Client: The starting design is a 76-residue minibinder against a DUF721 domain-containing protein from Comamonadaceae. How does it sit?

Target: MHSRRHIAISLEQAAHTSPMLSSLVKQAQDANARLKCIAPLLPPGLRPHVQPGPLEGDVWCLIVKNSAAASKLRHLLPGLEAHLRNKGWNVNRIQIKILNASPWQSPM

Starting design: SNFSEEEIAMILQFFGDVVAKETGKIRARLAAEGESIKPGEFEELKSLRARFEASEDLEERLRLVMRMYEIIKKYQ

Predicted starting complex, target first:
């Protein structure tokens, strides 16, 4: 069995045994789908610096690697938001979060 | 339900970020009560996180984040 197929099966099995994991997988899949929806509108140099984050209500979090990426992305937000709504996503606002070099200062 | 390798990597990172956020909430709540995660469990969480961040093996990353989640679930 190929490594990719084995891990996909393991992830699906784990999600089946845990409602919280099932919810997280669905949230991540939705976030990835929204990112794929807007990816054609992102400059090629910006795309590698953008990660999809969670959706809370109608506010979608986009995670970027640094402040330069955040500044470029901010100029695009009105168009990205309009595009997502036009495609049927319930997104009122995109909120930008900058990924720190350490995800959290405490050990976790 | 066929995940690409890119999707799997993204899901695992997303899960790791959620676990880190929940750990922080738990620590803040406990600290407000003058308490903390049990030292042995906290040391395990630190070790698991370090291994998770260092690993490029998706299957290993899944096992590590699942174990971290199991530990913090006791405190939720």
């Amino acid at each position: 069995m190929h490594s990719r197929r084995h891990i996909a099966i393991s992830l699906e099995q784990a999600a089946h045994t845990s409602p919280m994991l099932s919810s997280l997988v669905k949230q991540a899949q939705d976030a990835n789908a929204r990112l794929k929806c807007i990816a054609p509108l992102l400059p090629p140099g910006l795309r590698p610096h953008v990660q999809p984050g969670p959706l809370e209500g109608d506010v979608w979090c986009l995670i970027v690697k640094n402040s330069a990426a955040a500044s470029k992305l901010r100029h695009l937000l009105p168009g990205l938001e309009a595009h997502l709504r036009n495609k049927g996503w319930n997104v009122n606002r995109i909120q930008i979060k900058i990924l720190n070099a350490s995800p959290w200062q405490s050990p976790m | 339900s066929n995940f690409s390798e890119e999707e799997i990597a993204m899901i695992l990172q997303f899960f790791g970020d959620v676990v880190a956020k929940e750990t922080g909430k738990i620590r803040a709540r406990l600290a407000a009560e003058g308490e903390s995660i049990k030292p042995g469990e906290f040391e395990e969480l630190k070790s698991l996180r370090a291994r998770f961040e260092a690993s490029e093996d998706l299957e290993e990353r899944l096992r590590l984040v699942m174990r971290m989640y199991e530990i913090i679930k006791k405190y939720q």

Consultant: Every structure and outcome here is predicted, with no binding measurements behind it. The binder has three helices. Helix 1 lays I11, F14, F15 and V18 against a mostly hydrophobic surface that includes target L11, L21, L24, V25 and A28. Helix 3 runs from target H6 and I7 to M20, while helix 2 meets the target's C-terminal tail.

Client: Take E5W/E59Y/L62T/Y69F. On the target, R4 touches binder E5, H6 hydrogen-bonds to E59, I7 and L11 meet L62, and M20 meets Y69. What happens?

Consultant: Predicted binding is weaker, so the start remains the running best. The design has no reliable placement, leaving its contacts unknown. Removing acidic groups near the target's basic N-terminus may contribute, but no mutation can be singled out.

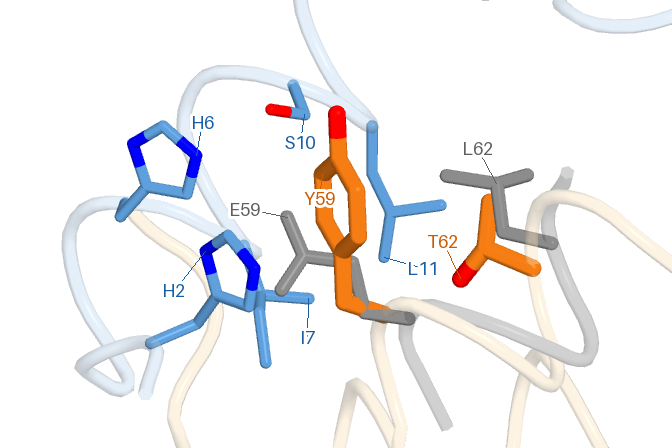
E59Y and L62T near target H6, I7 and L11, with old side chains gray, new ones orange and target residues blue. Dashes in these pictures mark polar contacts in a single prediction; some don't hold up in repeat predictions, and the text doesn't count them.

Client: What about M68W? Binder M68, in helix 3, has no consistent target contact.

Consultant: It underperforms in silico. The tryptophan reaches target W104 and P107, but the binder shifts, losing the E5 contact with target R4 and the E59 hydrogen bond to target H6. The gain at one end seems to cost more at the other.

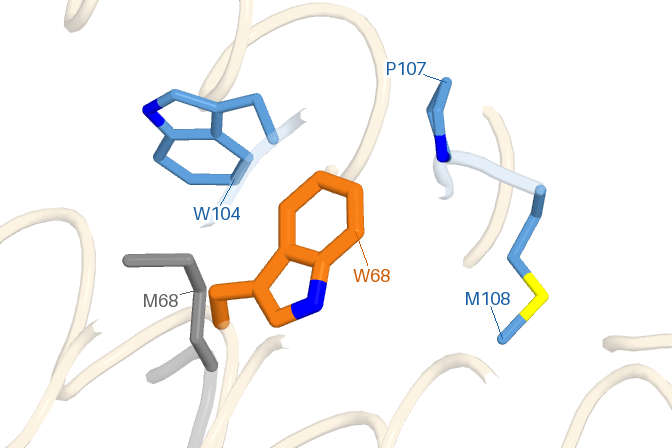
M68W with target W104, P107 and M108.

Client: In M10H/K46M/R49L/L62V, binder M10 starts against target A28 and N32, and L62 against target I7 and L11. K46 and R49, in helix 2, have no regular partners. How does it fare?

Consultant: Predicted affinity decreases sharply, and no dependable binding arrangement emerges. A polar histidine and a shorter valine could both erode hydrophobic packing, though their effects cannot be separated from the helix 2 mutations.

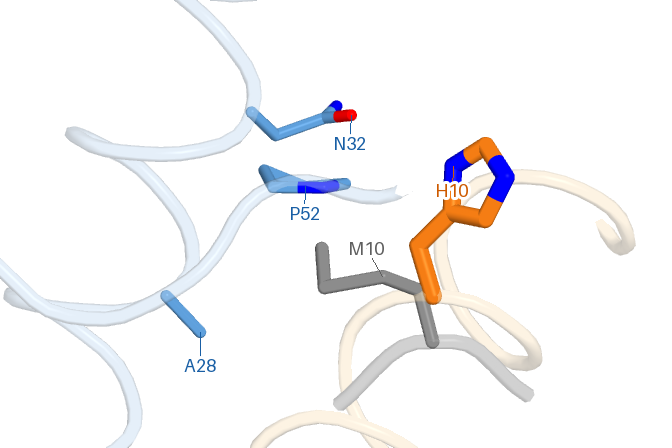
M10H with target A28, N32 and P52.

Client: And R27K/L45G? Binder R27 rests on target W104, while L45 makes no lasting contact.

Consultant: The modelled interaction gets weaker, and the binder's position becomes uncertain. Glycine may destabilize helix 2, and lysine lacks the flat guanidinium group that lets arginine stack on tryptophan. Either could matter.

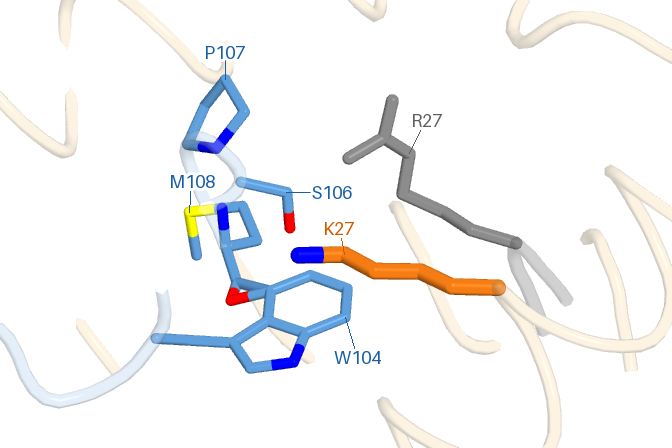
R27K overlaid on the running best's pose, with target W104, S106, P107 and M108.

Client: I8V shortens a helix 1 residue that touches target I7 and A8. What does that do?

Consultant: Predicted binding is stronger, and this design becomes the running best. V8 contacts target A8 and L11, while binder L62 loses target I7. Having one less carbon may let the helix settle closer to target L11.

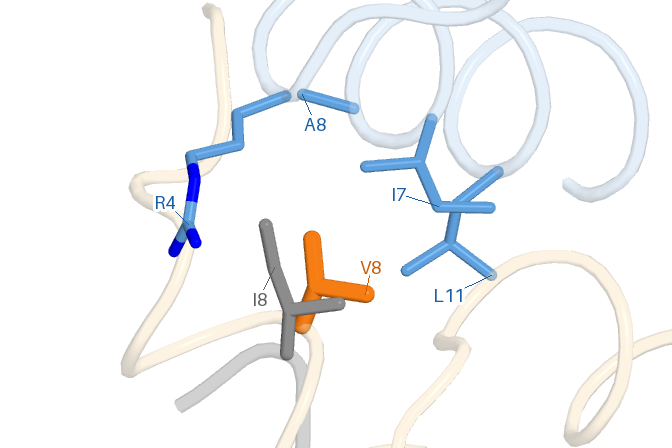
I8V with target R4, I7, A8 and L11.

Client: With V8 carried forward, binder F15 lies against target M20, L21 and L24. How does F15W compare?

Consultant: Predicted affinity decreases. W15 keeps target L21 and L24 but loses M20, and the salt bridge from binder K25 to target E56 disappears. The indole is probably too bulky for this spot.

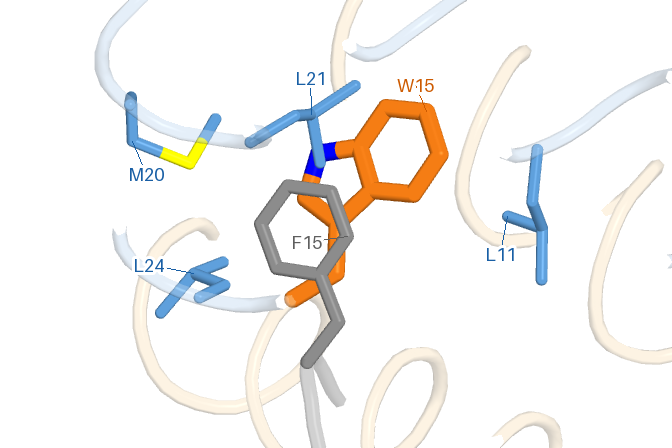
F15W with target L11, M20, L21 and L24.

Client: Consider F14W/R27Q/L45K/L62A. Binder F14 sits among target Q27, A28, A31, G53 and P54, and R27 hydrogen-bonds to the target's P103 backbone. L45 touches target W104, and L62 target L11.

Consultant: That design underperforms badly in silico and cannot be placed with confidence. Crowding at position 14, a lost hydrogen bond and reduced hydrophobic contact at 45 and 62 are all possible causes.

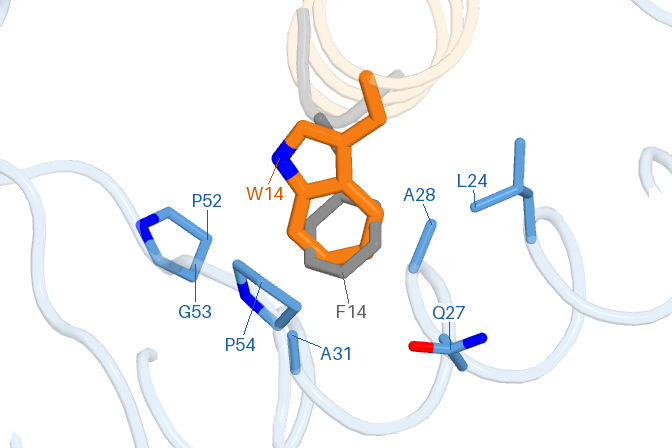
F14W with target Q27, A28, A31, G53 and P54.

Client: What of L58F, where the helix 3 leucine leans on target I7?

Consultant: Predicted binding is about the same, so L58 stays. Phenylalanine meets the same target I7, and added contacts elsewhere bring no clear benefit. The larger ring apparently offers nothing extra here.

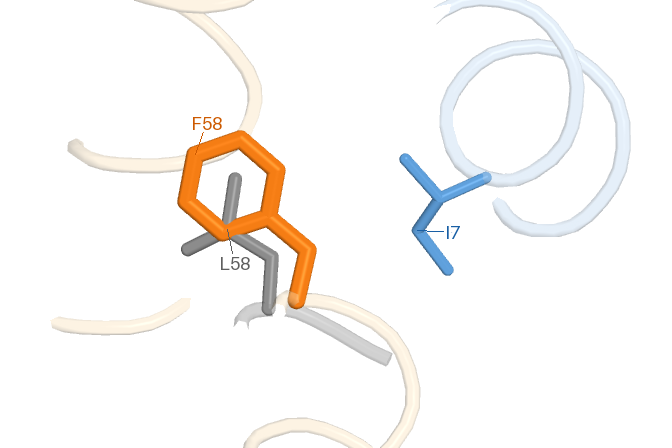
L58F with target I7.

Client: Further along that helix, binder Y69 touches target M20. What follows from Y69L?

Consultant: The modelled interaction gets much stronger, and L69 joins V8 in the running best. The leucine contacts target L24, while binder F15 gains target L11 and V25, and K21 gains target P54. A compact aliphatic side chain probably fits this leucine-rich patch better than a long, polar-tipped ring, letting its neighbours close in.

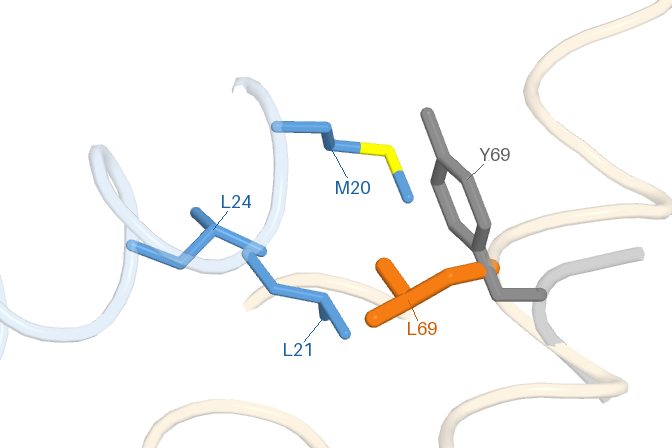
Y69L with target M20, L21 and L24.

Client: How about M10R/L12K/K25Y/R27V? Binder M10 meets target A28 and N32, L12 grazes target L11, and K25 pairs with target E56. R27 touches target M108 and hydrogen-bonds to the S106 backbone.

Consultant: Predicted binding is far weaker, with no trustworthy pose to inspect. The mutations put charges beside a hydrophobic face and remove the groups behind a salt bridge and a hydrogen bond, any of which might be responsible.

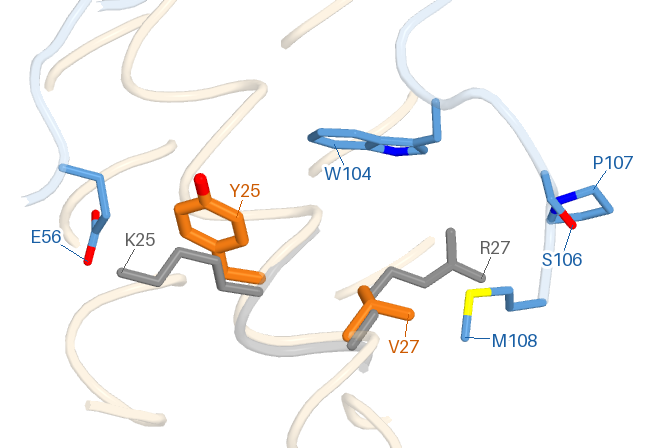
R27V and K25Y overlaid on the running best's pose, with target E56, W104, S106 and M108.

Client: In F14Y/K21I/T23K/K38D, binder F14 starts among target Q27, A28, A31, G53 and P54. K21 touches target P54 and bonds to E56 and the L55 backbone. T23 meets target W104, and K38, in a binder loop, has no steady partner. What is the result?

Consultant: Predicted affinity increases, and all four are carried forward. Y14 keeps the ring's contacts and adds a hydrogen bond to target Q27. I21 lies against target P54 and I63, and binder D17 and A20 gain target L99. K23 and D38 make no consistent contact, so Y14 and I21 are the likelier contributors, though neither is isolated.

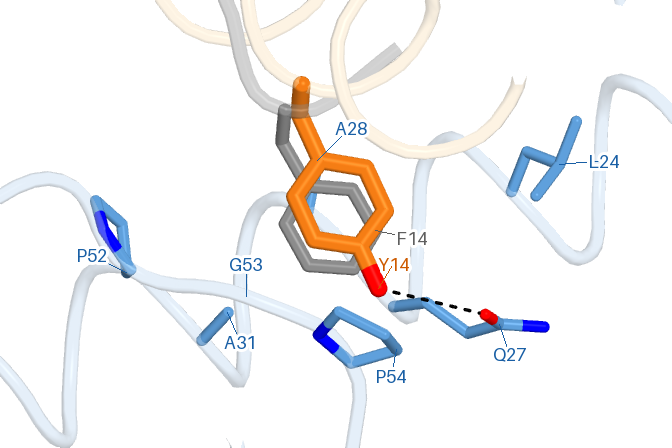
F14Y with target Q27, A28, A31, G53 and P54.

Client: Y14M replaces that tyrosine, which hydrogen-bonds to target Q27 and lies between target A28 and P54. How does methionine do?

Consultant: There is a large decrease in predicted affinity. M14 reaches the same target residues but loses the hydrogen bond, and binder I21 parts from target I63. A flexible chain probably fills this site less well than a flat, rigid ring.

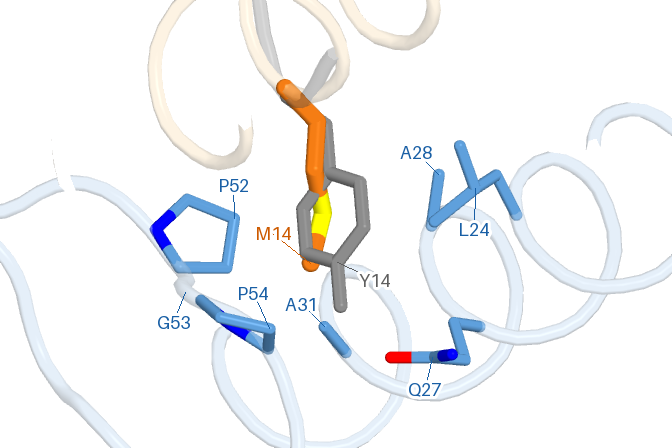
Y14M with target Q27, A28, A31, G53 and P54.

Client: And F15V/K23T? Binder F15 now touches target L11, L21, L24 and V25, while K23 has no regular contact.

Consultant: This design outperforms the running best in silico and replaces it. V15 keeps only target L21 and L24, and the restored T23 meets target W104. Binder A20 gains a backbone hydrogen bond to that tryptophan, Y14 reaches target P52, and V18 target P54. A smaller residue at 15 may help helix 1 settle, consistent with the tryptophan result, but the threonine could also explain the gain.

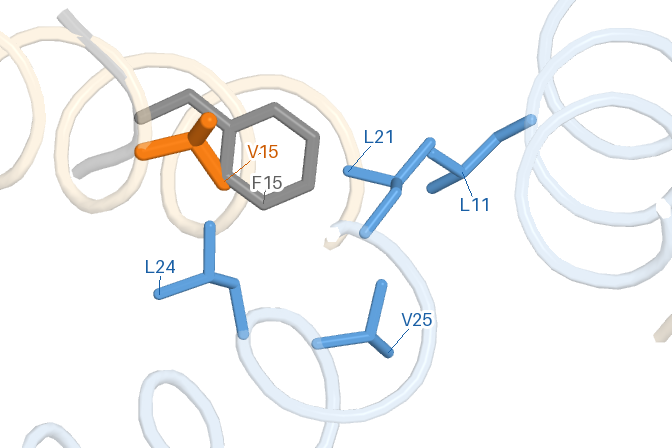
F15V with target L11, L21, L24 and V25.

Client: Binder A50, in helix 2, only brushes target A101. What does A50F do?

Consultant: The modelled interaction is essentially unchanged, and A50 stays. F50 merely skims target A101 and S102, suggesting that this edge offers no pocket for a ring.

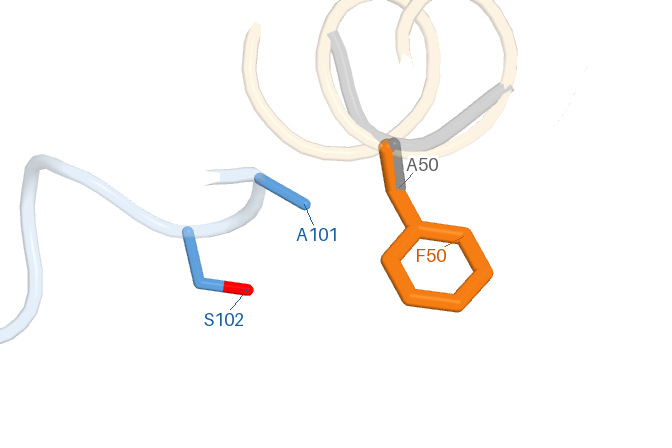
A50F with target A101 and S102.

Client: Take F3L/E59K. F3, in the binder's opening loop, contacts target L11 and V25. E59 hydrogen-bonds to target S10 and the I7 backbone.

Consultant: Predicted affinity holds roughly level, and neither mutation is kept. L3 makes only glancing contacts, while K59 lies against target H6 and I7 without those hydrogen bonds. The contacts do not explain why these losses cost so little.

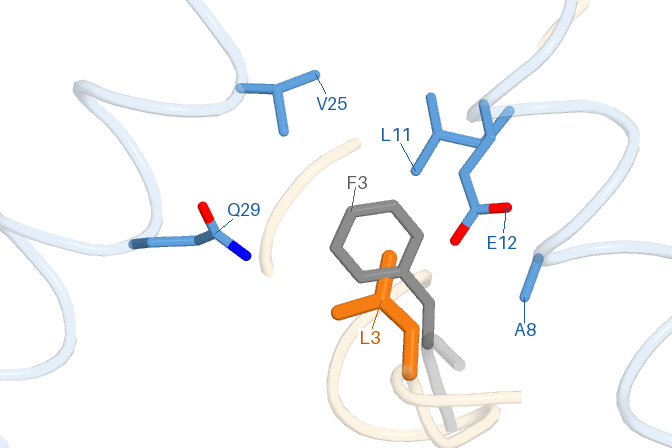
F3L with target A8, L11, E12, V25 and Q29.

Client: What about Y14L? The tyrosine now touches target A28, A31, P52, G53 and P54, besides bonding to Q27.

Consultant: Predicted binding is weaker. L14 retains only target A28 and G53. Hydrophobicity alone seems insufficient, since leucine cannot span the site as the ring does.

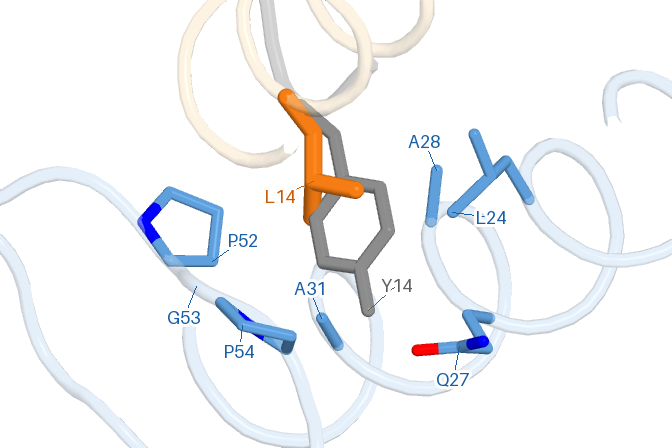
Y14L with target Q27, A28, A31, P52, G53 and P54.

Client: Y14F/D17N/A20P/R49V changes that same tyrosine. Binder D17 contacts target I63 and L99, and A20 target L99 and W104. R49 bonds to the target's N100 backbone and touches A101, P103 and W104. How does it compare?

Consultant: It performs about equally in silico, so the running best stands. F14 keeps the ring contacts without the bond to target Q27, and N17 adds a hydrogen bond to target Q51. P20 loses the backbone bond to target W104, which is also V49's only partner. The ring may matter more than its hydroxyl, though gains and losses could be cancelling.

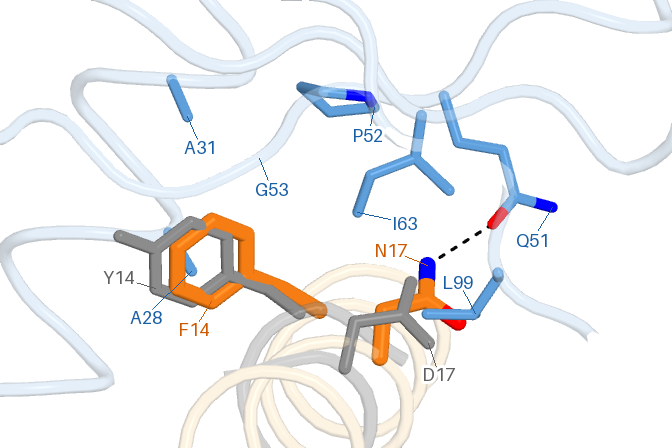
Y14F and D17N with target A28, Q51, P52, I63 and L99.

Client: And S1T/E5A/L58A/E59N? Binder S1 touches target A8, I9 and E12, and E5 forms a salt bridge with target R4. L58 and E59 both meet target I7, with E59 also bonding to target S10.

Consultant: Predicted binding hardly changes, and the mutations are not kept. A5 and A58 lose steady contact, T1 just grazes target E12, and N59 target I9. Binder F3 gains a backbone hydrogen bond to target E12, which may compensate, or these peripheral contacts may simply contribute little.

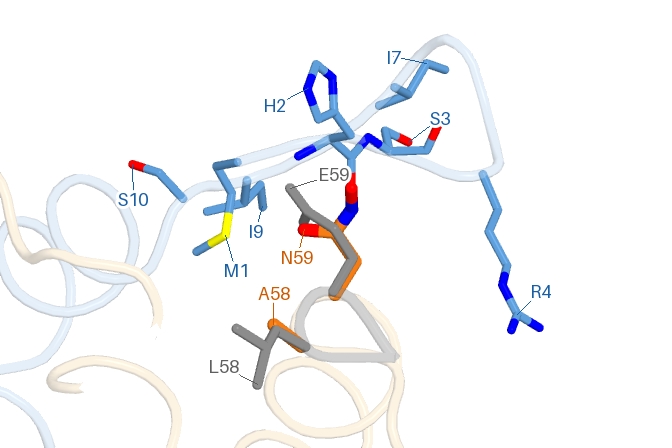
E59N and L58A with target R4, I7, I9 and S10.

Client: Which design is best overall?

Consultant: The one carrying I8V/F14Y/F15V/K21I/K38D/Y69L. Its modelled interface is confident, and its predicted binding is far stronger than the start's.

Final design: SNFSEEEVAMILQYVGDVVAIETGKIRARLAAEGESIDPGEFEELKSLRARFEASEDLEERLRLVMRMLEIIKKYQ

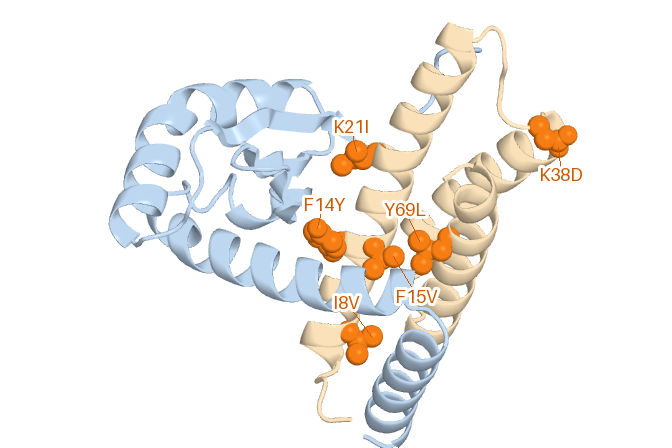
The whole final complex, with the target pale blue, the binder pale orange and side chains that differ from the start as orange spheres.

Client: So what does this target want from a binder?

Consultant: The predictions favor compact hydrophobic side chains facing target L11, L21 and L24. Leucine at binder position 69 and valine at 8 have the clearest support, with I11, V18 and M66 completing that surface. Position 14 favors a tyrosine or perhaps phenylalanine ring between target Q27 and P54. Valine at 15, isoleucine at 21 near target P54, and threonine at 23 against target W104 also suit the models, though only as parts of combined mutations.

The predictions disfavor methionine or leucine at 14 and tryptophan at 15 or 68. Binder L62 and R27 are prudent to keep: every design changing either loses a reliable pose, although always alongside other mutations. Larger rings at 50 and 58 bring no predicted gain, and the rim facing the target's N-terminus tolerates several substitutions, so the fit of the central hydrophobic surface appears to matter most.